The target was an unannotated protein from Actinomycetes, possibly a single domain of it.

Target sequence: MTWPRVDGMRSLELGSPGEMRARLNGLVIEGRKRATAGLVEEYEQEGEAFEHVGERLVLLHDDGTPAGTVEVTSVELTTFGEVPWEFAQSEGEGHRDLEHWREGHRRFWASEGREVHDDTSLLMIGIRYVG

Starting minibinder: VEVLDDEDFTPEERALRQQMLAQIEEKAAAGASPKTLEALLKALERYYERMRQLRRRQQQQQQQQ

Modelled complex:
Amino acid sequence: MTWPRVDGMRSLELGSPGEMRARLNGLVIEGRKRATAGLVEEYEQEGEAFEHVGERLVLLHDDGTPAGTVEVTSVELTTFGEVPWEFAQSEGEGHRDLEHWREGHRRFWASEGREVHDDTSLLMIGIRYVG
Amino acid sequence: VEVLDDEDFTPEERALRQQMLAQIEEKAAAGASPKTLEALLKALERYYERMRQLRRRQQQQQQQQ
């Protein structure tokens, strides 16, 4: 399985479909959400390359139509247990503290059938809305 | 784990792999635990082994068409 391409750009499907995705897309468009995280195992299972700095990605609505475009500004490999608070803040999702971020993300990934531990590897990706 | 041949990947894929290895080395220099470093190295190796398998499958499909 691979992620959709639109106009030669890889897609970025944030959060769960529905209200969560709409809210997260809005945060990106407003400039509040400047980062996202993906599990390395997801890239592996989907057969997708890691993003690279300068790559353009298309945000998608639930129906697969474009919501806008972002540019990748940074790419960093880490473990879940070592995600810094500064990254959690850059995601712009309003978490109170790092433990709130961790609990929210554990629940999100569990809802997708993925168990996450402190040593689970993930990719921290900086993004910037460009239109 | 099989040592990956440079010919299995594009220059961009090889550069990305070196970037990730350099990040792991920076974490080691910054005092990351051996468990953390091992987890990252294993994940990176699994990831690149998977990408090699997919590239080989694409090459085989190309030759059969």

All structures and binding outcomes described here came from prediction, and none was measured.

The first mutant, Y47D+R50E, was predicted to bind less well than the starting design, which served as the baseline. In the binder's second helix, Y47 had hydrogen-bonded to the backbone of target E48 and F50 and rested against A49 and F50, while R50 had bonded to the backbone of target E44. D47 kept only the F50 contacts, E50 moved to target G47, E48 and A49, and the pose shifted. Two new carboxylates were probably a poor match for this acidic stretch of the target.

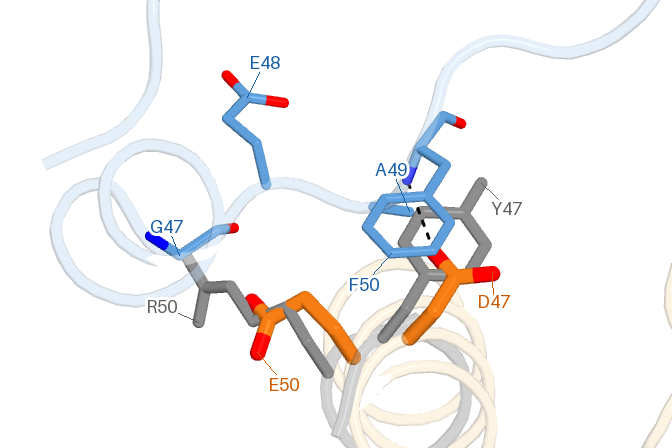
Y47D+R50E near target G47, E48, A49 and F50, with the old binder laid onto the new pose; old side chains are gray, new ones orange and target residues blue. In every panel, a dashed line is a polar contact in that particular model; the discussion ignores those that don't recur across predictions.

For L40I+R46L, also in the second helix, predicted affinity fell relative to the baseline. Binder L40 had spanned L77, T78 and T79 on a target strand, whereas isoleucine, which branches closer to the backbone, reached only T78. Leucine at 46 could not replace the arginine's salt bridge to target E44 and merely grazed that residue. Either loss could have outweighed the packing gained elsewhere.

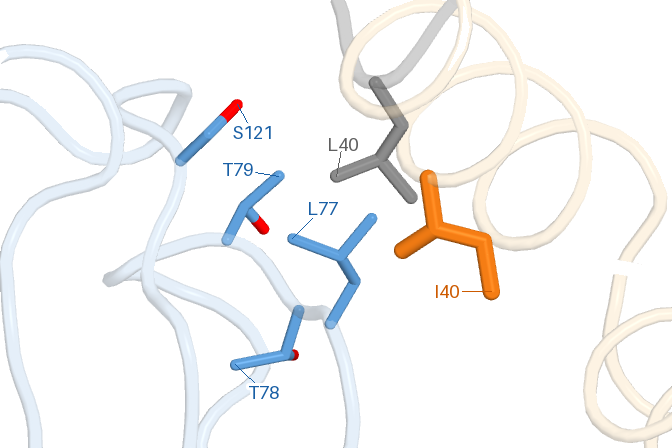
L40I beside target L77, T78, T79 and S121.

In the modelled complex, R46Y+Y47F bound far less favorably than the baseline. No reliable pose emerged, so the new contacts could not be read. Chemically, the mutations removed both the positive charge that had paired with target E44 and the hydroxyl that could bond to the target's E48–F50 backbone. Losing two neighboring polar anchors may have left the second helix poorly positioned.

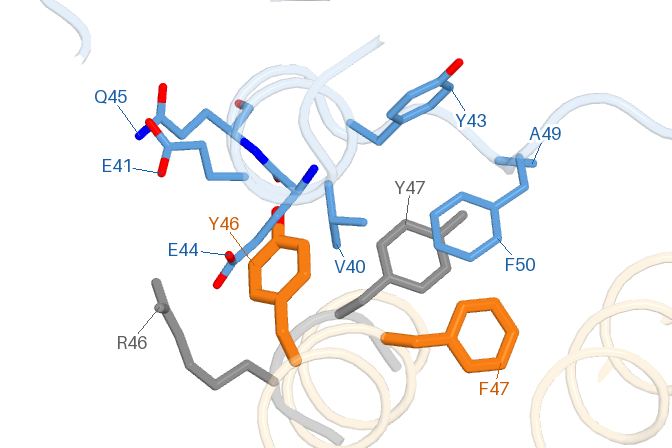
R46Y+Y47F laid onto the earlier design's pose, near target V40, Y43, E44, A49 and F50.

With K35A+R46K, predicted binding was comparable to the baseline, which was retained. Binder K35, early in the second helix, had only brushed target D119, so alanine gave up little. K46 preserved both the packing and the salt bridge with target E44. Taken with the leucine and tyrosine mutants, this suggested that position 46 needed a long, positive side chain, though not necessarily arginine.

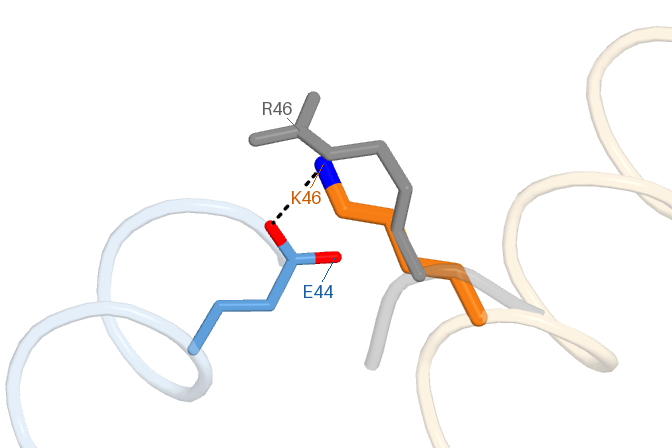
R46K beside target E44.

The Q23L+L54I mutant seemed, by prediction, to weaken binding. Q23, in the binder's first helix, had hydrogen-bonded to the backbone of target V75 and L77, as an amide can along the exposed edge of a strand. Leucine still lay against target E76 but could form neither bond. Because I54, in the second helix, kept its predecessor's contact with target G47, the lost amide was the likelier cause.

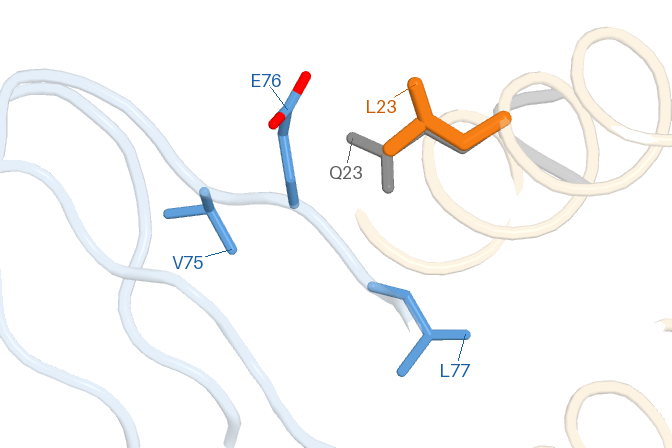
Q23L alongside target V75, E76 and L77.

Computed binding strength for K27R+M51I was about level with the baseline, and neither mutation was kept. K27, in the first helix, had formed a salt bridge with target E76, bonded to the L77 backbone and leaned on T78. Arginine exchanged these for a hydrogen bond to T78 and a salt bridge with target E82. In the second helix, I51 settled against target A49, which methionine had only skimmed. The gains and losses apparently balanced.

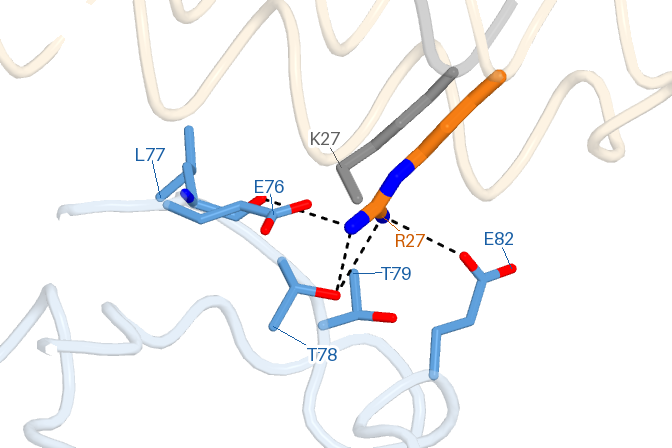
K27R among target E76, L77, T78, T79 and E82.

The Q19Y+Q23V mutations, both in the first helix, were predicted to hurt binding severely. The complex could not be modelled with confidence. Binder Q19 had made only glancing contact with target V75, but valine at 23, like leucine earlier, removed the amide that bonded to the target strand. Valine's poor helix propensity or the bulk of Y19 may have added to the damage.

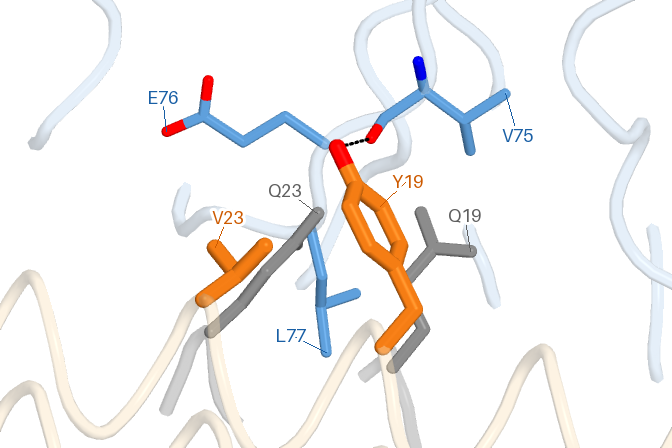
Q19Y+Q23V near target V75, E76 and L77.

For Y48F+M51R, in the second helix, predicted affinity rose, and this mutant became the baseline. Neither tyrosine nor phenylalanine at binder position 48 made lasting contact with the target. M51 had only skimmed target E48 and A49, whereas R51 lay against A49 and hydrogen-bonded to the G47 backbone. A long, positive hydrogen-bond donor plausibly suited this acidic loop, although an indirect contribution from F48 could not be excluded. The gain came even though binder M20 lost its contact with target F50.

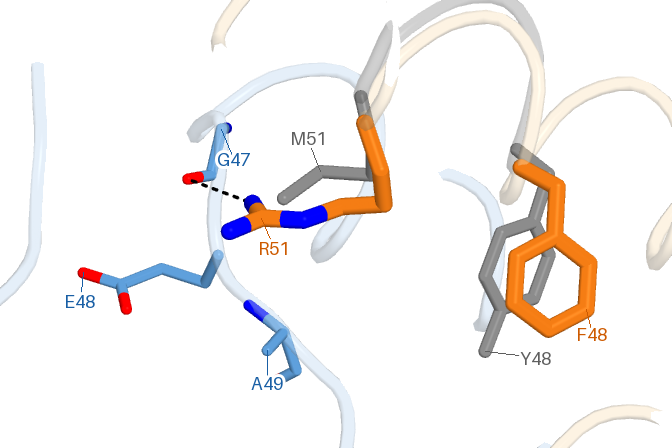
Y48F+M51R near target G47, E48 and A49.

When modelled with the target, M20L+R50K bound less favorably than the new baseline. In the first helix, M20 had rested on target L77, and leucine contacted F50 and E76 instead. In the second, K50 lost the arginine's bond to the backbone of target E44 and scarcely reached that residue. Keeping the charge thus did not keep the contact, perhaps because lysine is shorter and offers fewer hydrogen-bond donors.

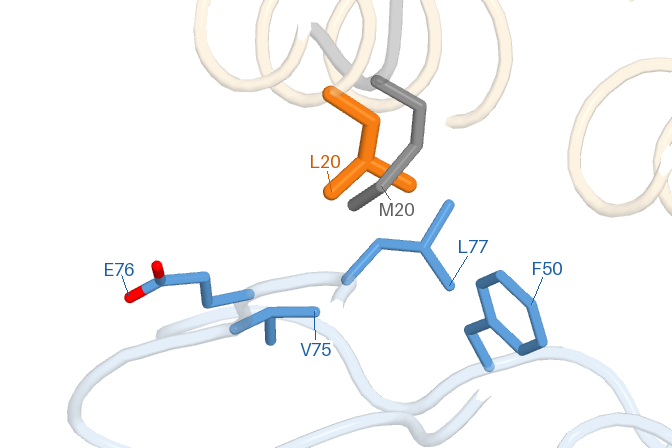
M20L among target F50, V75, E76 and L77.

With L44V+R51K, binding was expected to be much poorer. Binder L44, in the second helix, had no persistent target contact, and valine only grazed target L77. K51 kept the bond to the target G47 backbone but lost the packing against A49. Nearby, binder R50 lost its bond to target E44, and L54 left G47. These changes suggested a disturbance along the helix, arising from the β-branched valine, the shorter lysine or both.

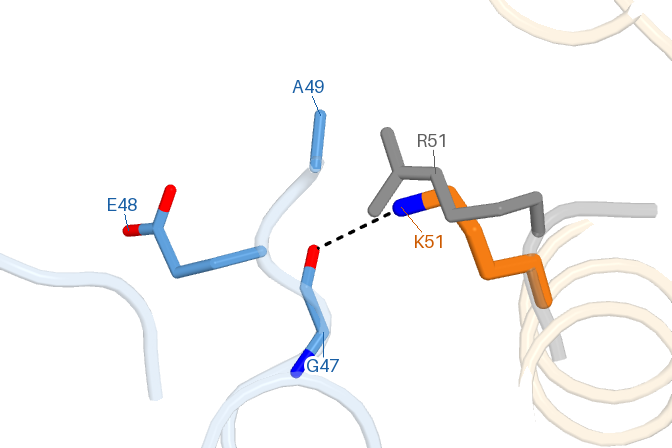
R51K beside target G47, E48 and A49.

The L16V+A43S mutant appeared to improve predicted binding, and both mutations joined the baseline. In the second helix, A43 had sat just within reach of target V40 and S121, and serine added a hydrogen bond to S121 with little extra bulk. In the first helix, V16 largely gave up the leucine's contact with target F50, but binder M20 regained its own. Binder Y47 also gained contact with target Y43. The new bond and the repacking could each have contributed.

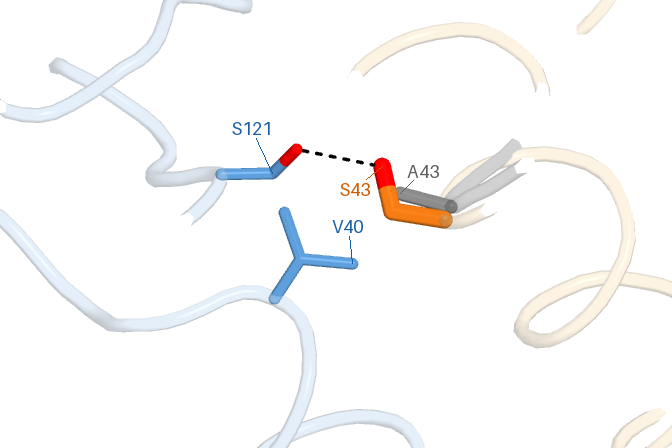
A43S near target V40 and S121.

Predicted binding strength for M20L+S43A was far lower than for the baseline. Restoring alanine erased the hydrogen bond to target S121 and left only faint contacts. L20 retained the methionine's contacts with target F50 and L77 and added E76, so it showed no obvious defect. The result supported a role for S43, but both M20L mutants had now fared poorly, and the flexible, unbranched methionine may also have fitted better.

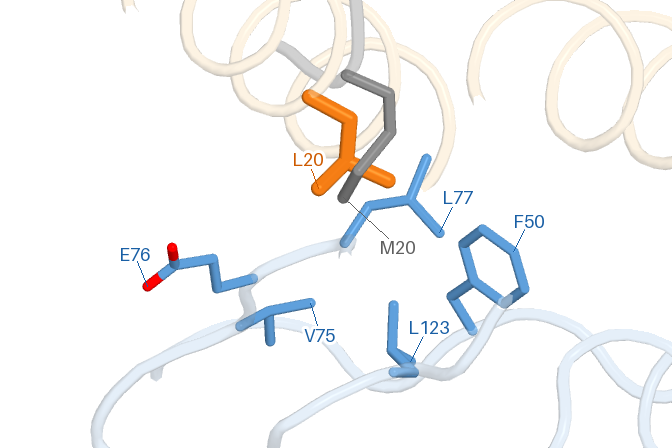
M20L among target F50, V75, E76, L77 and L123.

The A32K+P34E mutations were predicted to be roughly neutral and were not carried forward. Binder A32, in the loop between the helices, had made no stable target contact, and lysine there formed a salt bridge with target E82. Position 34, at the start of the second helix, stayed clear of the target, while binder R46 lost its packing against target E44. An exposed salt bridge competes with water, which may explain why the new one brought no net benefit.

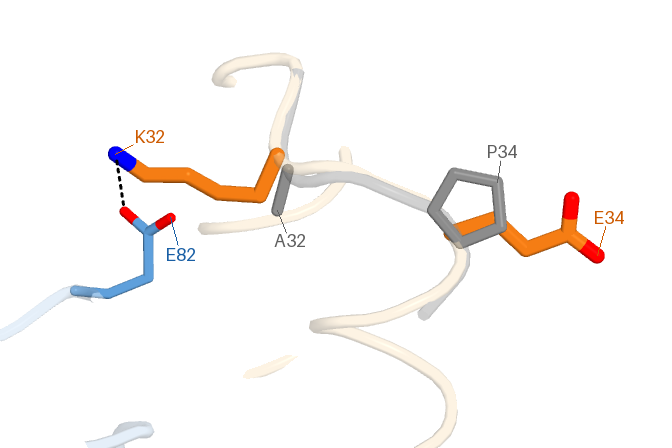
A32K+P34E near target E82.

For Y47F+R50Y, computed affinity dropped below the baseline. Binder F47 extended its packing to target V40 and E44 but, lacking a hydroxyl, lost the bond to the F50 backbone. Y50 still lay against target E44 without bonding to its backbone, and the backbone of binder A39 lost its bond to target S121. Broader aromatic contact apparently could not compensate for the missing polar interactions.

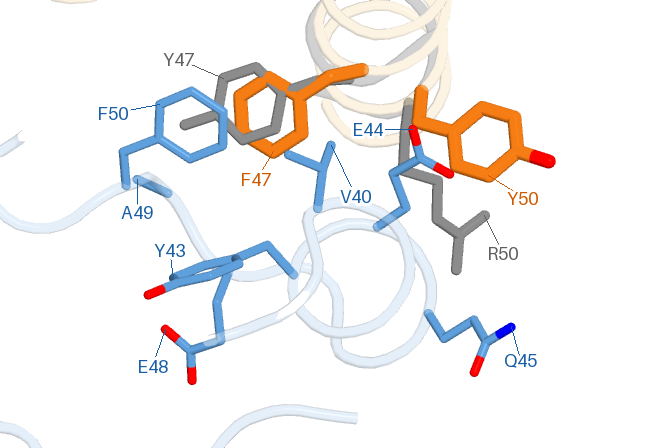
Y47F+R50Y among target V40, Y43, E44, E48, A49 and F50.

In the predicted complex, K27Q+L54D bound less favorably than the baseline. By this stage, binder K27 both rested on and hydrogen-bonded to target T78, and glutamine replaced these contacts with a bond to the L77 backbone. D54 lost the leucine's contact with target G47. Together the mutations also made the binder more negative, which was probably unhelpful against a surface rich in glutamate.

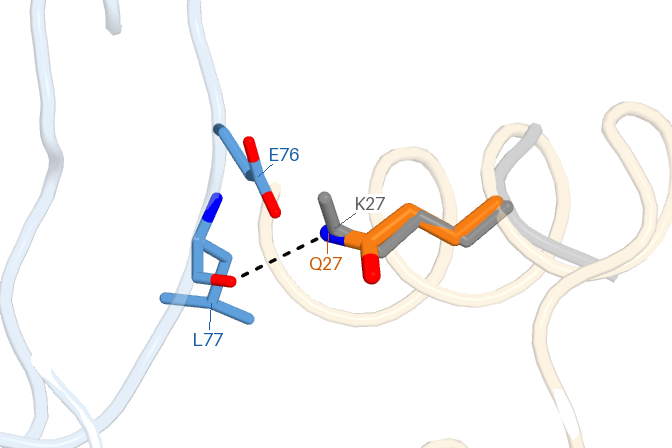
K27Q near target E76 and L77, with the old binder laid onto the new pose.

With T36V+E38K, binding was expected to be much the same, and the baseline stood. Both positions lay early in the second helix. T36 had brushed target T79 and E82, and the similarly shaped valine sat more firmly against E82. Neither glutamate nor lysine at 38 engaged the target, suggesting that added positive charge did little without a partner nearby.

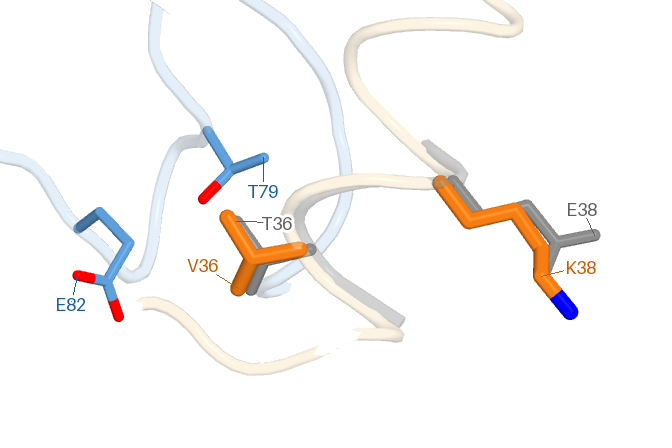
T36V+E38K near target T79 and E82.

The L40V+L44V mutant seemed to weaken predicted binding greatly. Binder V40 held on to target L77 and T78 but lost T79, while position 44 traded a slight contact with target F50 for an equally slight one with L77. Binder K27 lost its packing on T78, although T36 gained a bond to target E82. Both β-branched replacements of L40 had now missed T79, and both L44V mutants had fared very poorly. L44 may have supported the binder's own fold, since its target contacts explained little.

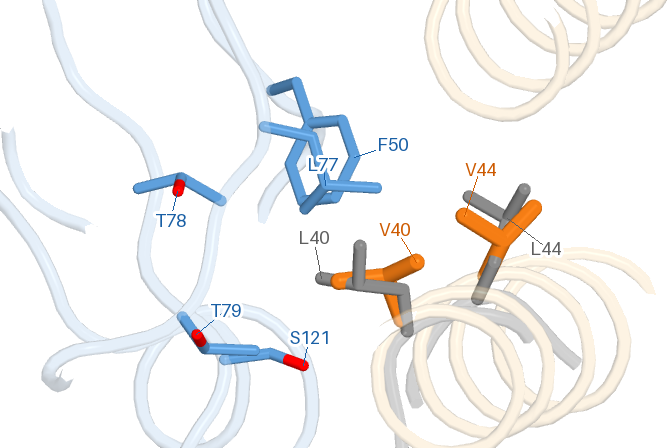
L40V+L44V near target F50, L77, T78, T79 and S121.

Modelled binding strength for K27R+Y47F was lower than for the baseline. Binder R27 reproduced the lysine's contacts with target T78. F47 again packed widely but lost the bond to the target F50 backbone, and binder R50 lost its bond to the E44 backbone as well. Since K27R had been tolerated in an earlier mutant, the missing tyrosine hydroxyl was the more probable cause.

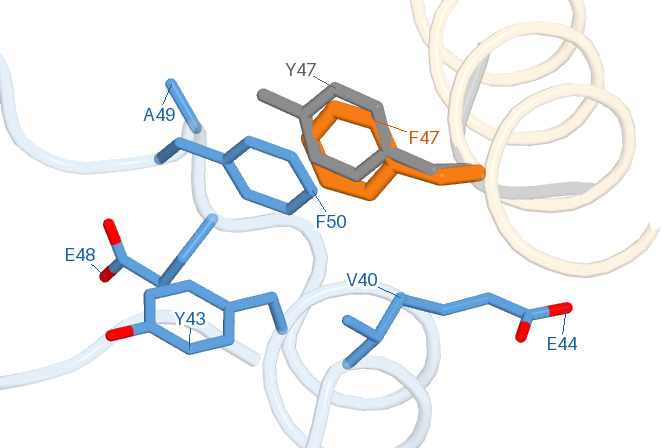
Y47F among target V40, Y43, E44, E48, A49 and F50.

The Y47F+R51L mutations were predicted to hurt binding badly. Binder F47 once more lacked the bond to the target F50 backbone. L51 lost both the bond to the target G47 backbone and the contact with A49, leaving only a light touch on G47. The binder had thus given up two hydrogen bonds to the same loop, which could explain why the decline was steeper than for K27R+Y47F.

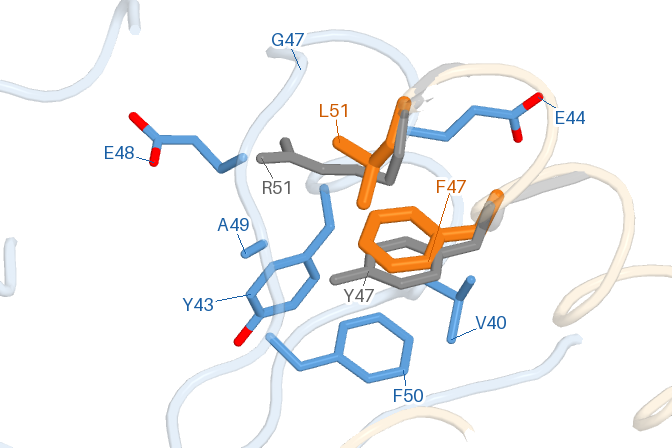
Y47F+R51L among target Y43, E44, G47, E48, A49 and F50.

The best design was therefore the last baseline, L16V+A43S+Y48F+M51R. It had a confidently modelled interface and was predicted to bind far better than the starting design.

Final minibinder: VEVLDDEDFTPEERAVRQQMLAQIEEKAAAGASPKTLEALLKSLERYFERRRQLRRRQQQQQQQQ

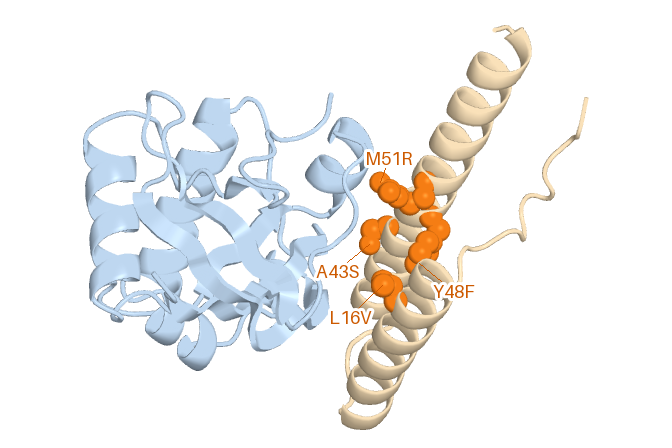
The final complex, with the target pale blue, the binder pale orange and side chains that differ from the start shown as orange spheres.

Because every mutant carried two mutations, the preferences at single positions remained inferences. Along the target's V75–T79 strand, the predictions favored an amide at binder position 23 to bond to the backbone, and lysine or arginine at 27 to engage T78. Binder M20, I24 and L40 supplied the hydrophobic cover for target L77, with M20 also reaching F50. Beside target S121, they favored a small hydroxyl at binder position 43, supported by the backbone bond from A39.

Along the target's E44–F50 stretch, the predictions favored a positive side chain at binder position 46 for the E44 salt bridge, and leucine at 54 against G47. They also favored tyrosine at 47 and arginines at 50 and 51, which bonded to the backbone of target F50, E44 and G47, respectively. They disfavored acidic residues facing this stretch, β-branched replacements for binder L40 and L44, and leucine at 20. Above all, they disfavored exchanging side chains that bonded to the target backbone for purely hydrophobic ones, even when the replacement packed more widely.